The target is NrdH-redoxin from Actinomycetota.

Target sequence: MSPLLRRKSPEPADRTVTLVAKPGCHLCDEAREVIVRVTAELGAAFEEKDITQDEELYRRYWEQIPVTLVDGRQHDFWRVDESRLRKALGA

Starting nanobody, numbered sequentially along the chain: QVQLVESGGGLVQAGGSLRLSCAASGATSSLIDVTWFRQAPGKEREFVAAVWWSDGRTTYLPSVKGRFTISRDNAKNTVYLQMSSLKPEDTAVYYCGGRAFSSGGGYEITVYWGQGTQVTVSS

All structures and binding effects described here are computed predictions, and none is an experimental measurement.

The first design, Arg99Glu/Phe101Met, was predicted to impair binding severely. In the starting nanobody, Arg99 in CDR3 formed a salt bridge with target Asp76, hydrogen-bonded to the backbone of Phe77 and lay against Phe77 and Trp78, while binder Phe101 touched target Arg84. The variant could not be placed reliably. Putting a negative charge beside Asp76 was a plausible cause, although both mutations may have contributed.

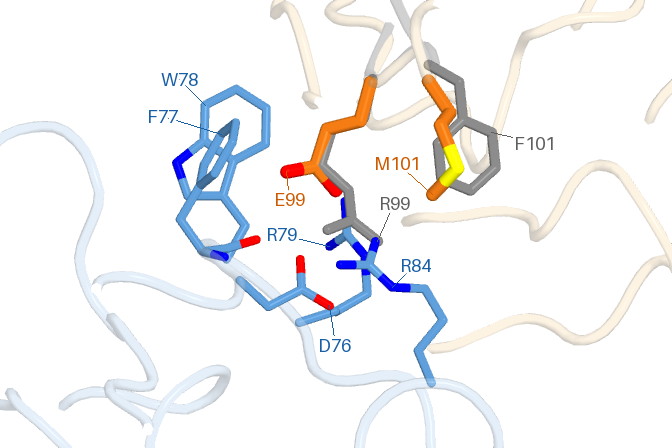
Arg99Glu/Phe101Met laid onto the earlier pose near target Asp76, Phe77, Trp78 and Arg84, with old side chains gray, new ones orange and target residues blue. These views use one predicted model apiece and draw its polar contacts as dashes; only those that persist from model to model count as bonds in the text.

With Thr59Asp in CDR2, predicted affinity increased. Threonine had hydrogen-bonded to target Glu30, whereas aspartate bonded to His26 on the same helix, and framework Arg45 gained contact with target Glu63. The histidine interaction apparently outweighed having two negative charges close together. This design became the reference.

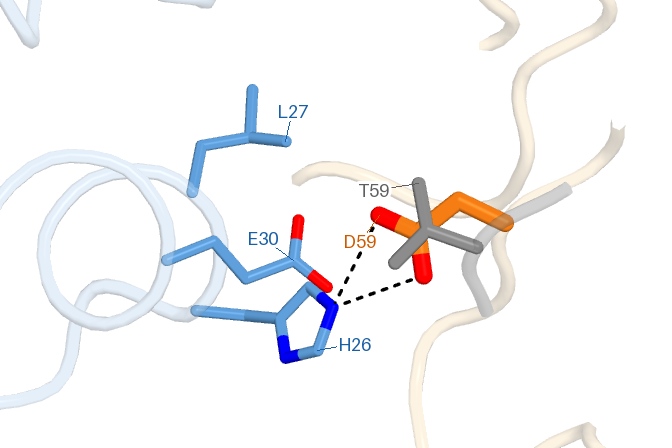
Thr59Asp beside target His26, Leu27 and Glu30.

Arg99Ser ranked far lower and gave no dependable model of the complex. Serine is uncharged and too short to replace arginine's reach to target Asp76 or its packing against Phe77 and Trp78. As a lone mutation, it showed how heavily the predicted interface relied on this position.

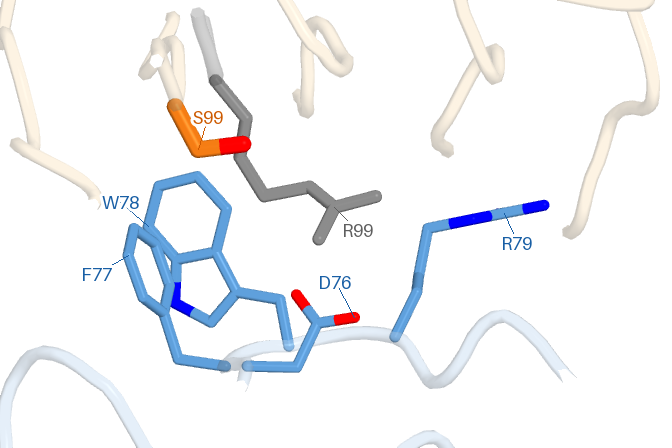
Arg99Ser near target Asp76, Phe77, Trp78 and Arg79.

Asp33Glu/Gly98Ile was predicted to weaken binding greatly. The longer glutamate in CDR1 kept the salt bridge to target Arg79, but binder Thr35 lost its hydrogen bond to that arginine. Neither glycine nor isoleucine at 98 made steady contact with the target. The added bulk may have disturbed the base of CDR3, but the contacts did not explain so large a drop.

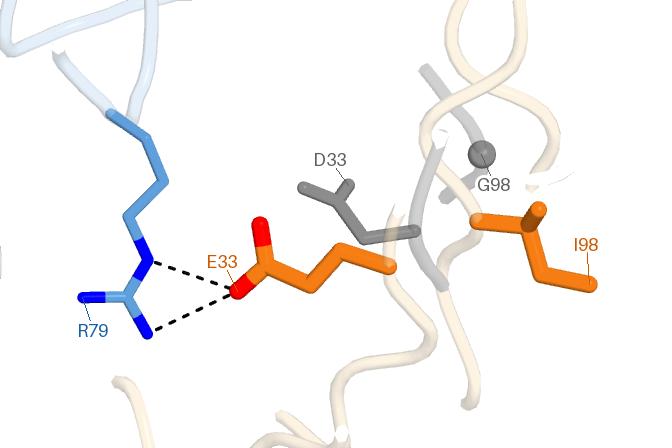
Asp33Glu/Gly98Ile with target Arg79.

Predicted affinity fell sharply with Ala50Trp/Asp59Lys, and the binding pose became uncertain. Ala50 in CDR2 had only grazed target Arg79, and tryptophan may have been too large for that space. Lysine might have suited target Glu30, but it replaced the aspartate that bonded to His26. Either mutation could have been responsible.

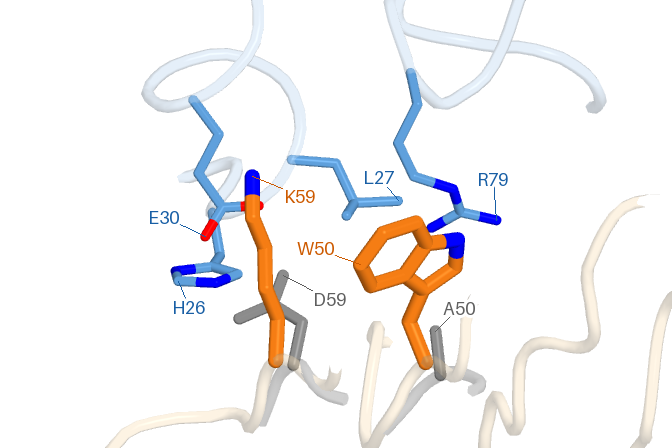
Ala50Trp/Asp59Lys laid onto the earlier pose near target His26, Glu30 and Arg79.

Arg99Tyr/Ile109Tyr also ranked much lower, with no trustworthy pose. Both original CDR3 residues had rested against target Phe77. Tyrosines could in principle pack there, but they are bulky and cannot replace the salt bridge from position 99 to target Asp76.

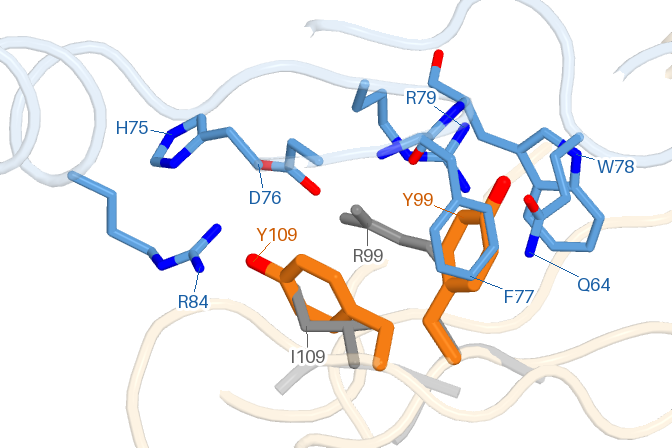
Arg99Tyr/Ile109Tyr near target Asp76, Phe77 and Trp78.

Trp52Glu/Asp59Thr was predicted to impair binding. In CDR2, Trp52 had lain against target Arg79, which glutamate scarcely reached despite its complementary charge. Thr59 gave up the hydrogen bond to target His26 and only brushed Glu30. Both positions thus lost contact, and the reference was retained.

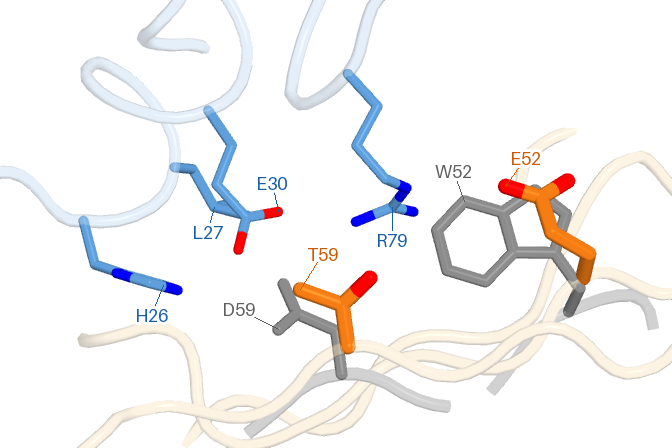
Trp52Glu/Asp59Thr near target His26, Glu30 and Arg79.

Ile109Leu left predicted affinity essentially unchanged. Leucine kept the contact with target Phe77 and extended to Asp76, while binder Asp59 lost its bond to His26 and Arg45 lost touch with Glu63. Either hydrophobic isomer seemed acceptable, and the mutation was not carried forward.

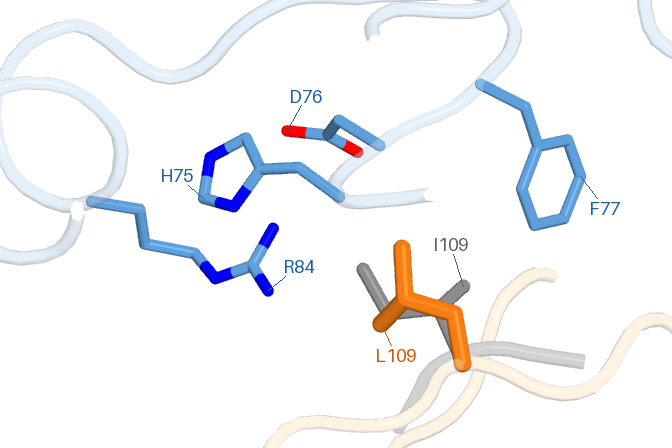
Ile109Leu beside target Asp76 and Phe77.

Thr35Ile/Arg99Lys was predicted to strengthen binding and became the reference. In CDR1, isoleucine gave up threonine's hydrogen bond to target Arg79 but kept a nonpolar surface against Trp78. Lys99 preserved arginine's salt bridge to Asp76, its backbone bond to Phe77 and its aromatic packing. It also bonded to the backbone of Arg79 and no longer sat close to that residue's positive charge. Binder Ala50 settled against Arg79, and Trp52 reached Val80 and Asp81. The smaller charged group plausibly fitted better, though Ile35 may have shared the credit.

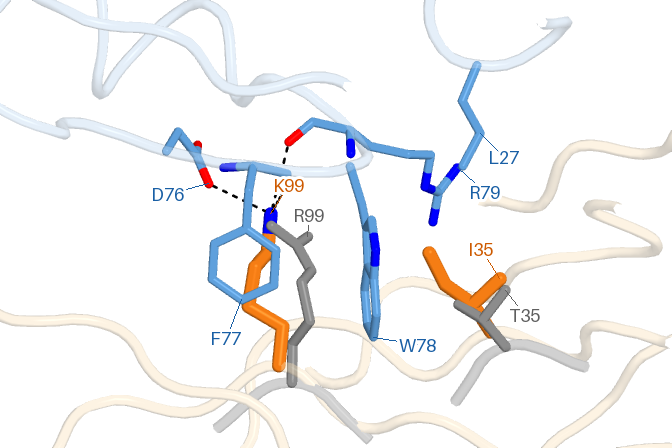
Thr35Ile/Arg99Lys with target Asp76, Phe77, Trp78 and Arg79.

Ala50Tyr/Val111Ile ranked far lower. Tyr50 still touched target Arg79, and Ile111 in CDR3 added Gln64 to valine's contacts with Phe77 and Trp78. However, binder Lys99 lost its bond to the Arg79 backbone, and Trp52 lost contact with Val80. As with the earlier tryptophan, a large ring at 50 may have crowded this region, although it was not tested alone.

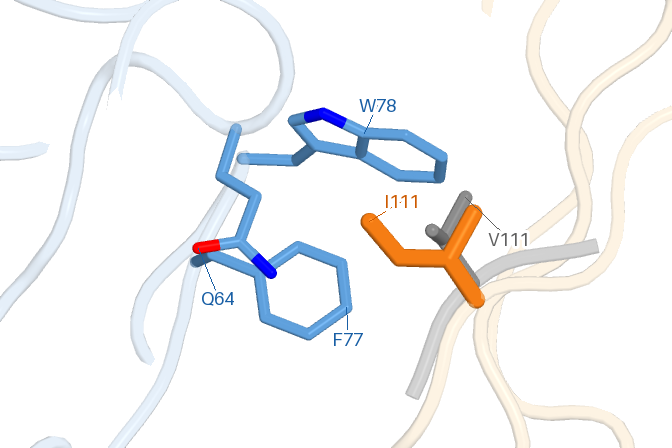
Val111Ile near target Gln64, Phe77 and Trp78.

For Trp52Glu/Lys99Arg, predicted affinity decreased steeply. Glu52 formed a salt bridge with target Arg79 but gave up tryptophan's broad contact with Arg79, Val80 and Asp81. Arg99 kept the bridge to Asp76, yet lost the Arg79 backbone bond and the packing against Phe77, and lay near the like charges of Arg79 and Arg84. The new salt bridge evidently did not compensate.

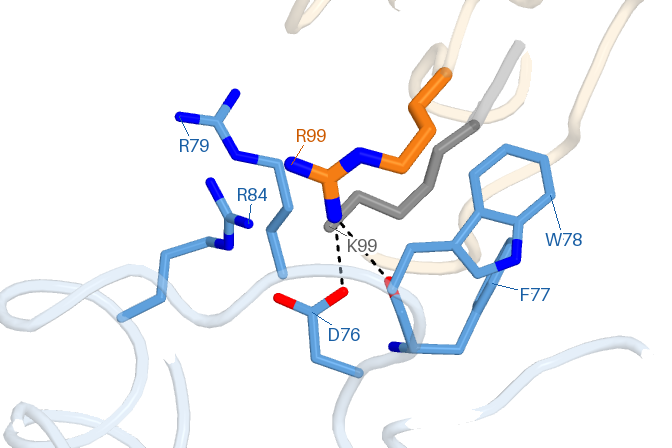
Lys99Arg among target Asp76, Phe77, Arg79 and Arg84.

Trp52Glu/Asp59Thr, now made in the Ile35/Lys99 background, was again predicted to weaken binding. Glu52 made only marginal contact with target Arg79. Thr59 bonded to Glu30 in place of His26, and framework Phe47 also lost contact with that histidine. This was consistent with His26 being the more useful partner for position 59, though the loss of Trp52 may also have mattered.

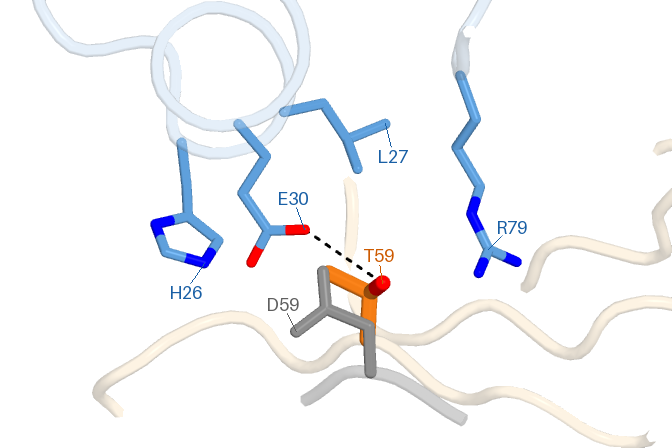
Asp59Thr beside target His26, Leu27 and Glu30.

Ile109Leu/Val111Pro ranked higher and was adopted as the reference. Leu109 spread from target Phe77 to Asp76 and Arg84, while Pro111 kept valine's contacts with Phe77 and Trp78. Framework Glu44 gained a hydrogen bond to target Tyr58. Since leucine alone had been neutral in an earlier background, proline may have helped by stiffening CDR3 against the aromatic pair, or the two may have worked together.

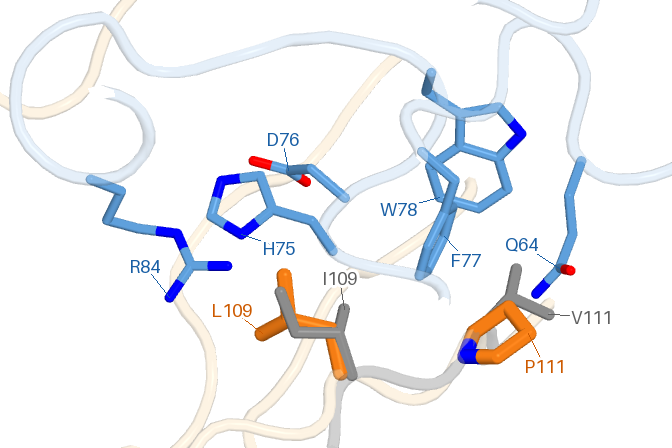
Ile109Leu/Val111Pro against target Asp76, Phe77, Trp78 and Arg84.

Predicted affinity decreased with Asp59Tyr/Leu109Pro. Tyr59 lay against target His26 and Leu27 and bonded to the histidine's backbone, while Pro109 kept Asp76 and Phe77 but fell short of Arg84. Binder Phe47 lost contact with His26, and both Ala50 and Lys99 lost their interactions with Arg79. These changes suggested a small shift in the fit that the new packing did not repay.

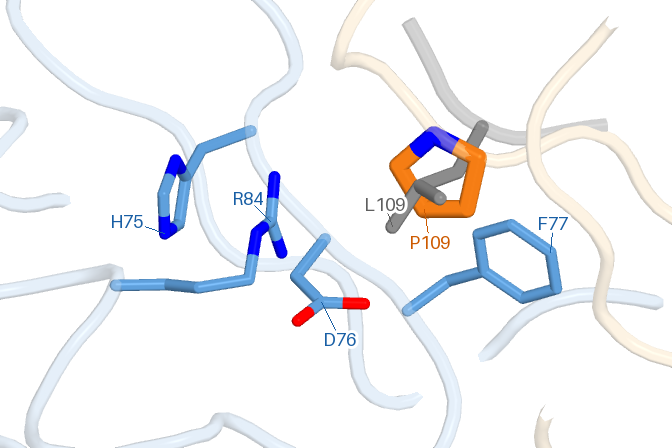
Leu109Pro near target Asp76, Phe77 and Arg84.

Trp52Glu/Thr110Asp was predicted to improve binding and became the reference. The contacts offered little explanation. Glu52 surrendered tryptophan's packing and hardly met target Arg79, and CDR3 position 110 only skimmed Phe77 before and after, although binder Asp33 gained packing against Arg79. Added negative charge may have suited a surface bearing Arg79 and Arg84. Glu52 had previously appeared only in lower-ranking pairs, so its effect may have depended on the accompanying residues.

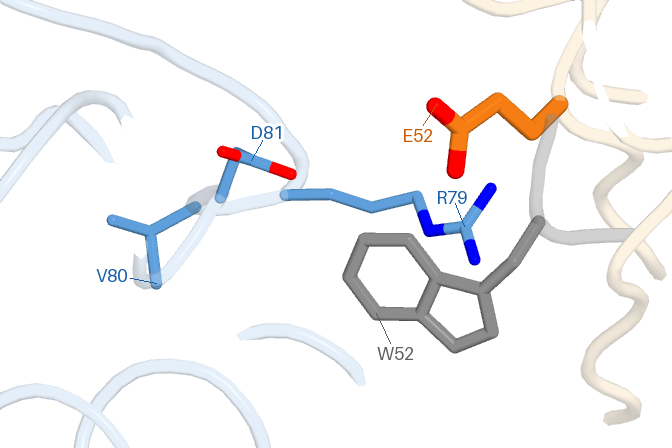
Trp52Glu near target Arg79, Val80 and Asp81.

Leu109Met ranked about level with the reference and was not kept. Methionine touched target Asp76 but lost leucine's contact with Phe77, and binder Asp33 lost its packing against Arg79. Position 109 again appeared tolerant of similarly sized hydrophobic side chains.

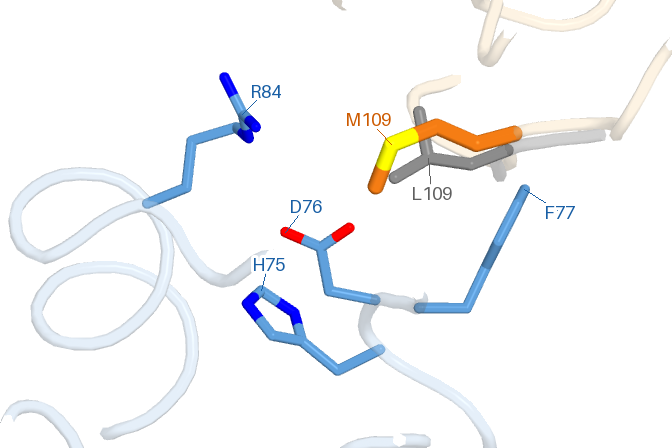
Leu109Met near target Asp76 and Phe77.

Gly97Ser/Pro111Val was predicted to impair binding. Serine at the base of CDR3 made fuller contact with target Trp78 than glycine had, and valine met Phe77 and Trp78 just as proline did. The contacts therefore did not account for the decline. A change in loop shape or rigidity from either mutation was a possible cause.

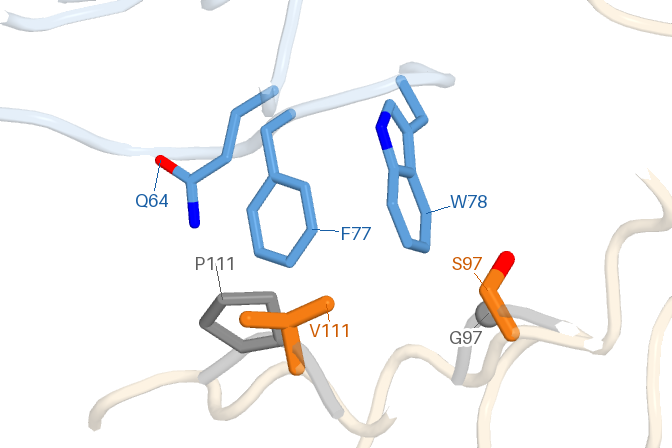
Gly97Ser/Pro111Val beside target Phe77 and Trp78.

Lys99Arg on its own ranked lower. Arginine kept the salt bridge to target Asp76 and the backbone bonds to Phe77 and Arg79, but pressed against the positively charged Arg79. Binder Glu52 gained a salt bridge to that residue, while Asp33 and Ala50 lost their packing against it and Asp59 lost its bond to His26. This isolated a preference for lysine, probably because its smaller tip crowded Arg79 less.

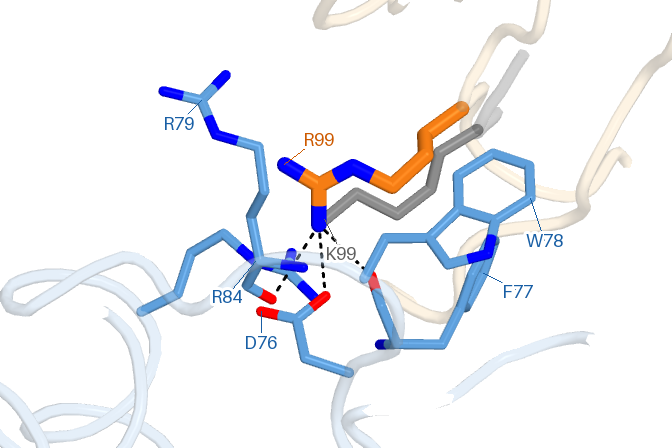
Lys99Arg with target Asp76, Phe77, Trp78 and Arg79.

The best design overall carried Thr35Ile, Trp52Glu, Thr59Asp, Arg99Lys, Ile109Leu, Thr110Asp and Val111Pro. It ranked far higher than the starting nanobody, and its interface was predicted with confidence.

Final sequence: QVQLVESGGGLVQAGGSLRLSCAASGATSSLIDVIWFRQAPGKEREFVAAVEWSDGRTDYLPSVKGRFTISRDNAKNTVYLQMSSLKPEDTAVYYCGGKAFSSGGGYELDPYWGQGTQVTVSS

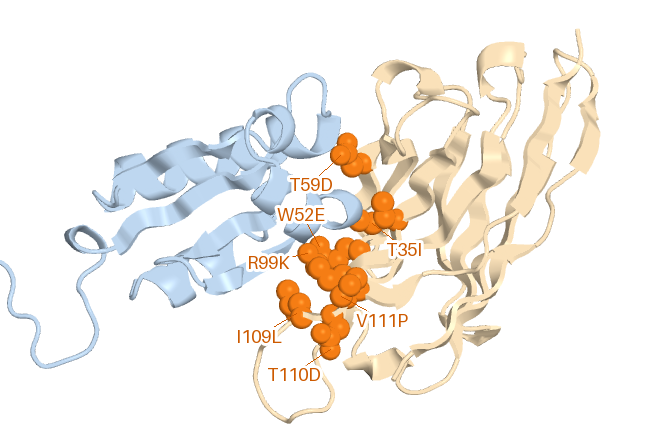
The final complex, with the target pale blue, the binder pale orange and side chains that differ from the start shown as orange spheres.

The predictions favored a binder centered on the target's stretch from Asp76 to Arg79. Binder position 99 needed a long, positively charged side chain, preferably lysine, to pair with Asp76, bond to the neighboring backbone and lie along Phe77 and Trp78. Nonpolar residues covered those two target rings: Ile35, Phe37 and Trp113 at Trp78, Leu109 at Phe77, and Pro111 at both. Position 109 accepted isoleucine, leucine or methionine. Target Arg79 was met by an acidic Asp33 and a small Ala50.

At the target's His26, the models favored aspartate at binder position 59, supported by framework Phe47, Tyr60 and Pro62. Framework Glu44 and Arg45 added salt bridges to target Lys22 and Glu63. The acidic pair at binder positions 52 and 110 was favored together, despite little direct contact.

The predictions argued most clearly against removing the positive charge at 99. Large aromatics at 50, larger residues at 97 or 98, and replacements for Asp59 also accompanied lower rankings, though always alongside a second mutation. An extra contact or salt bridge was generally not favored when it came at the expense of the existing fit around target Arg79 and His26.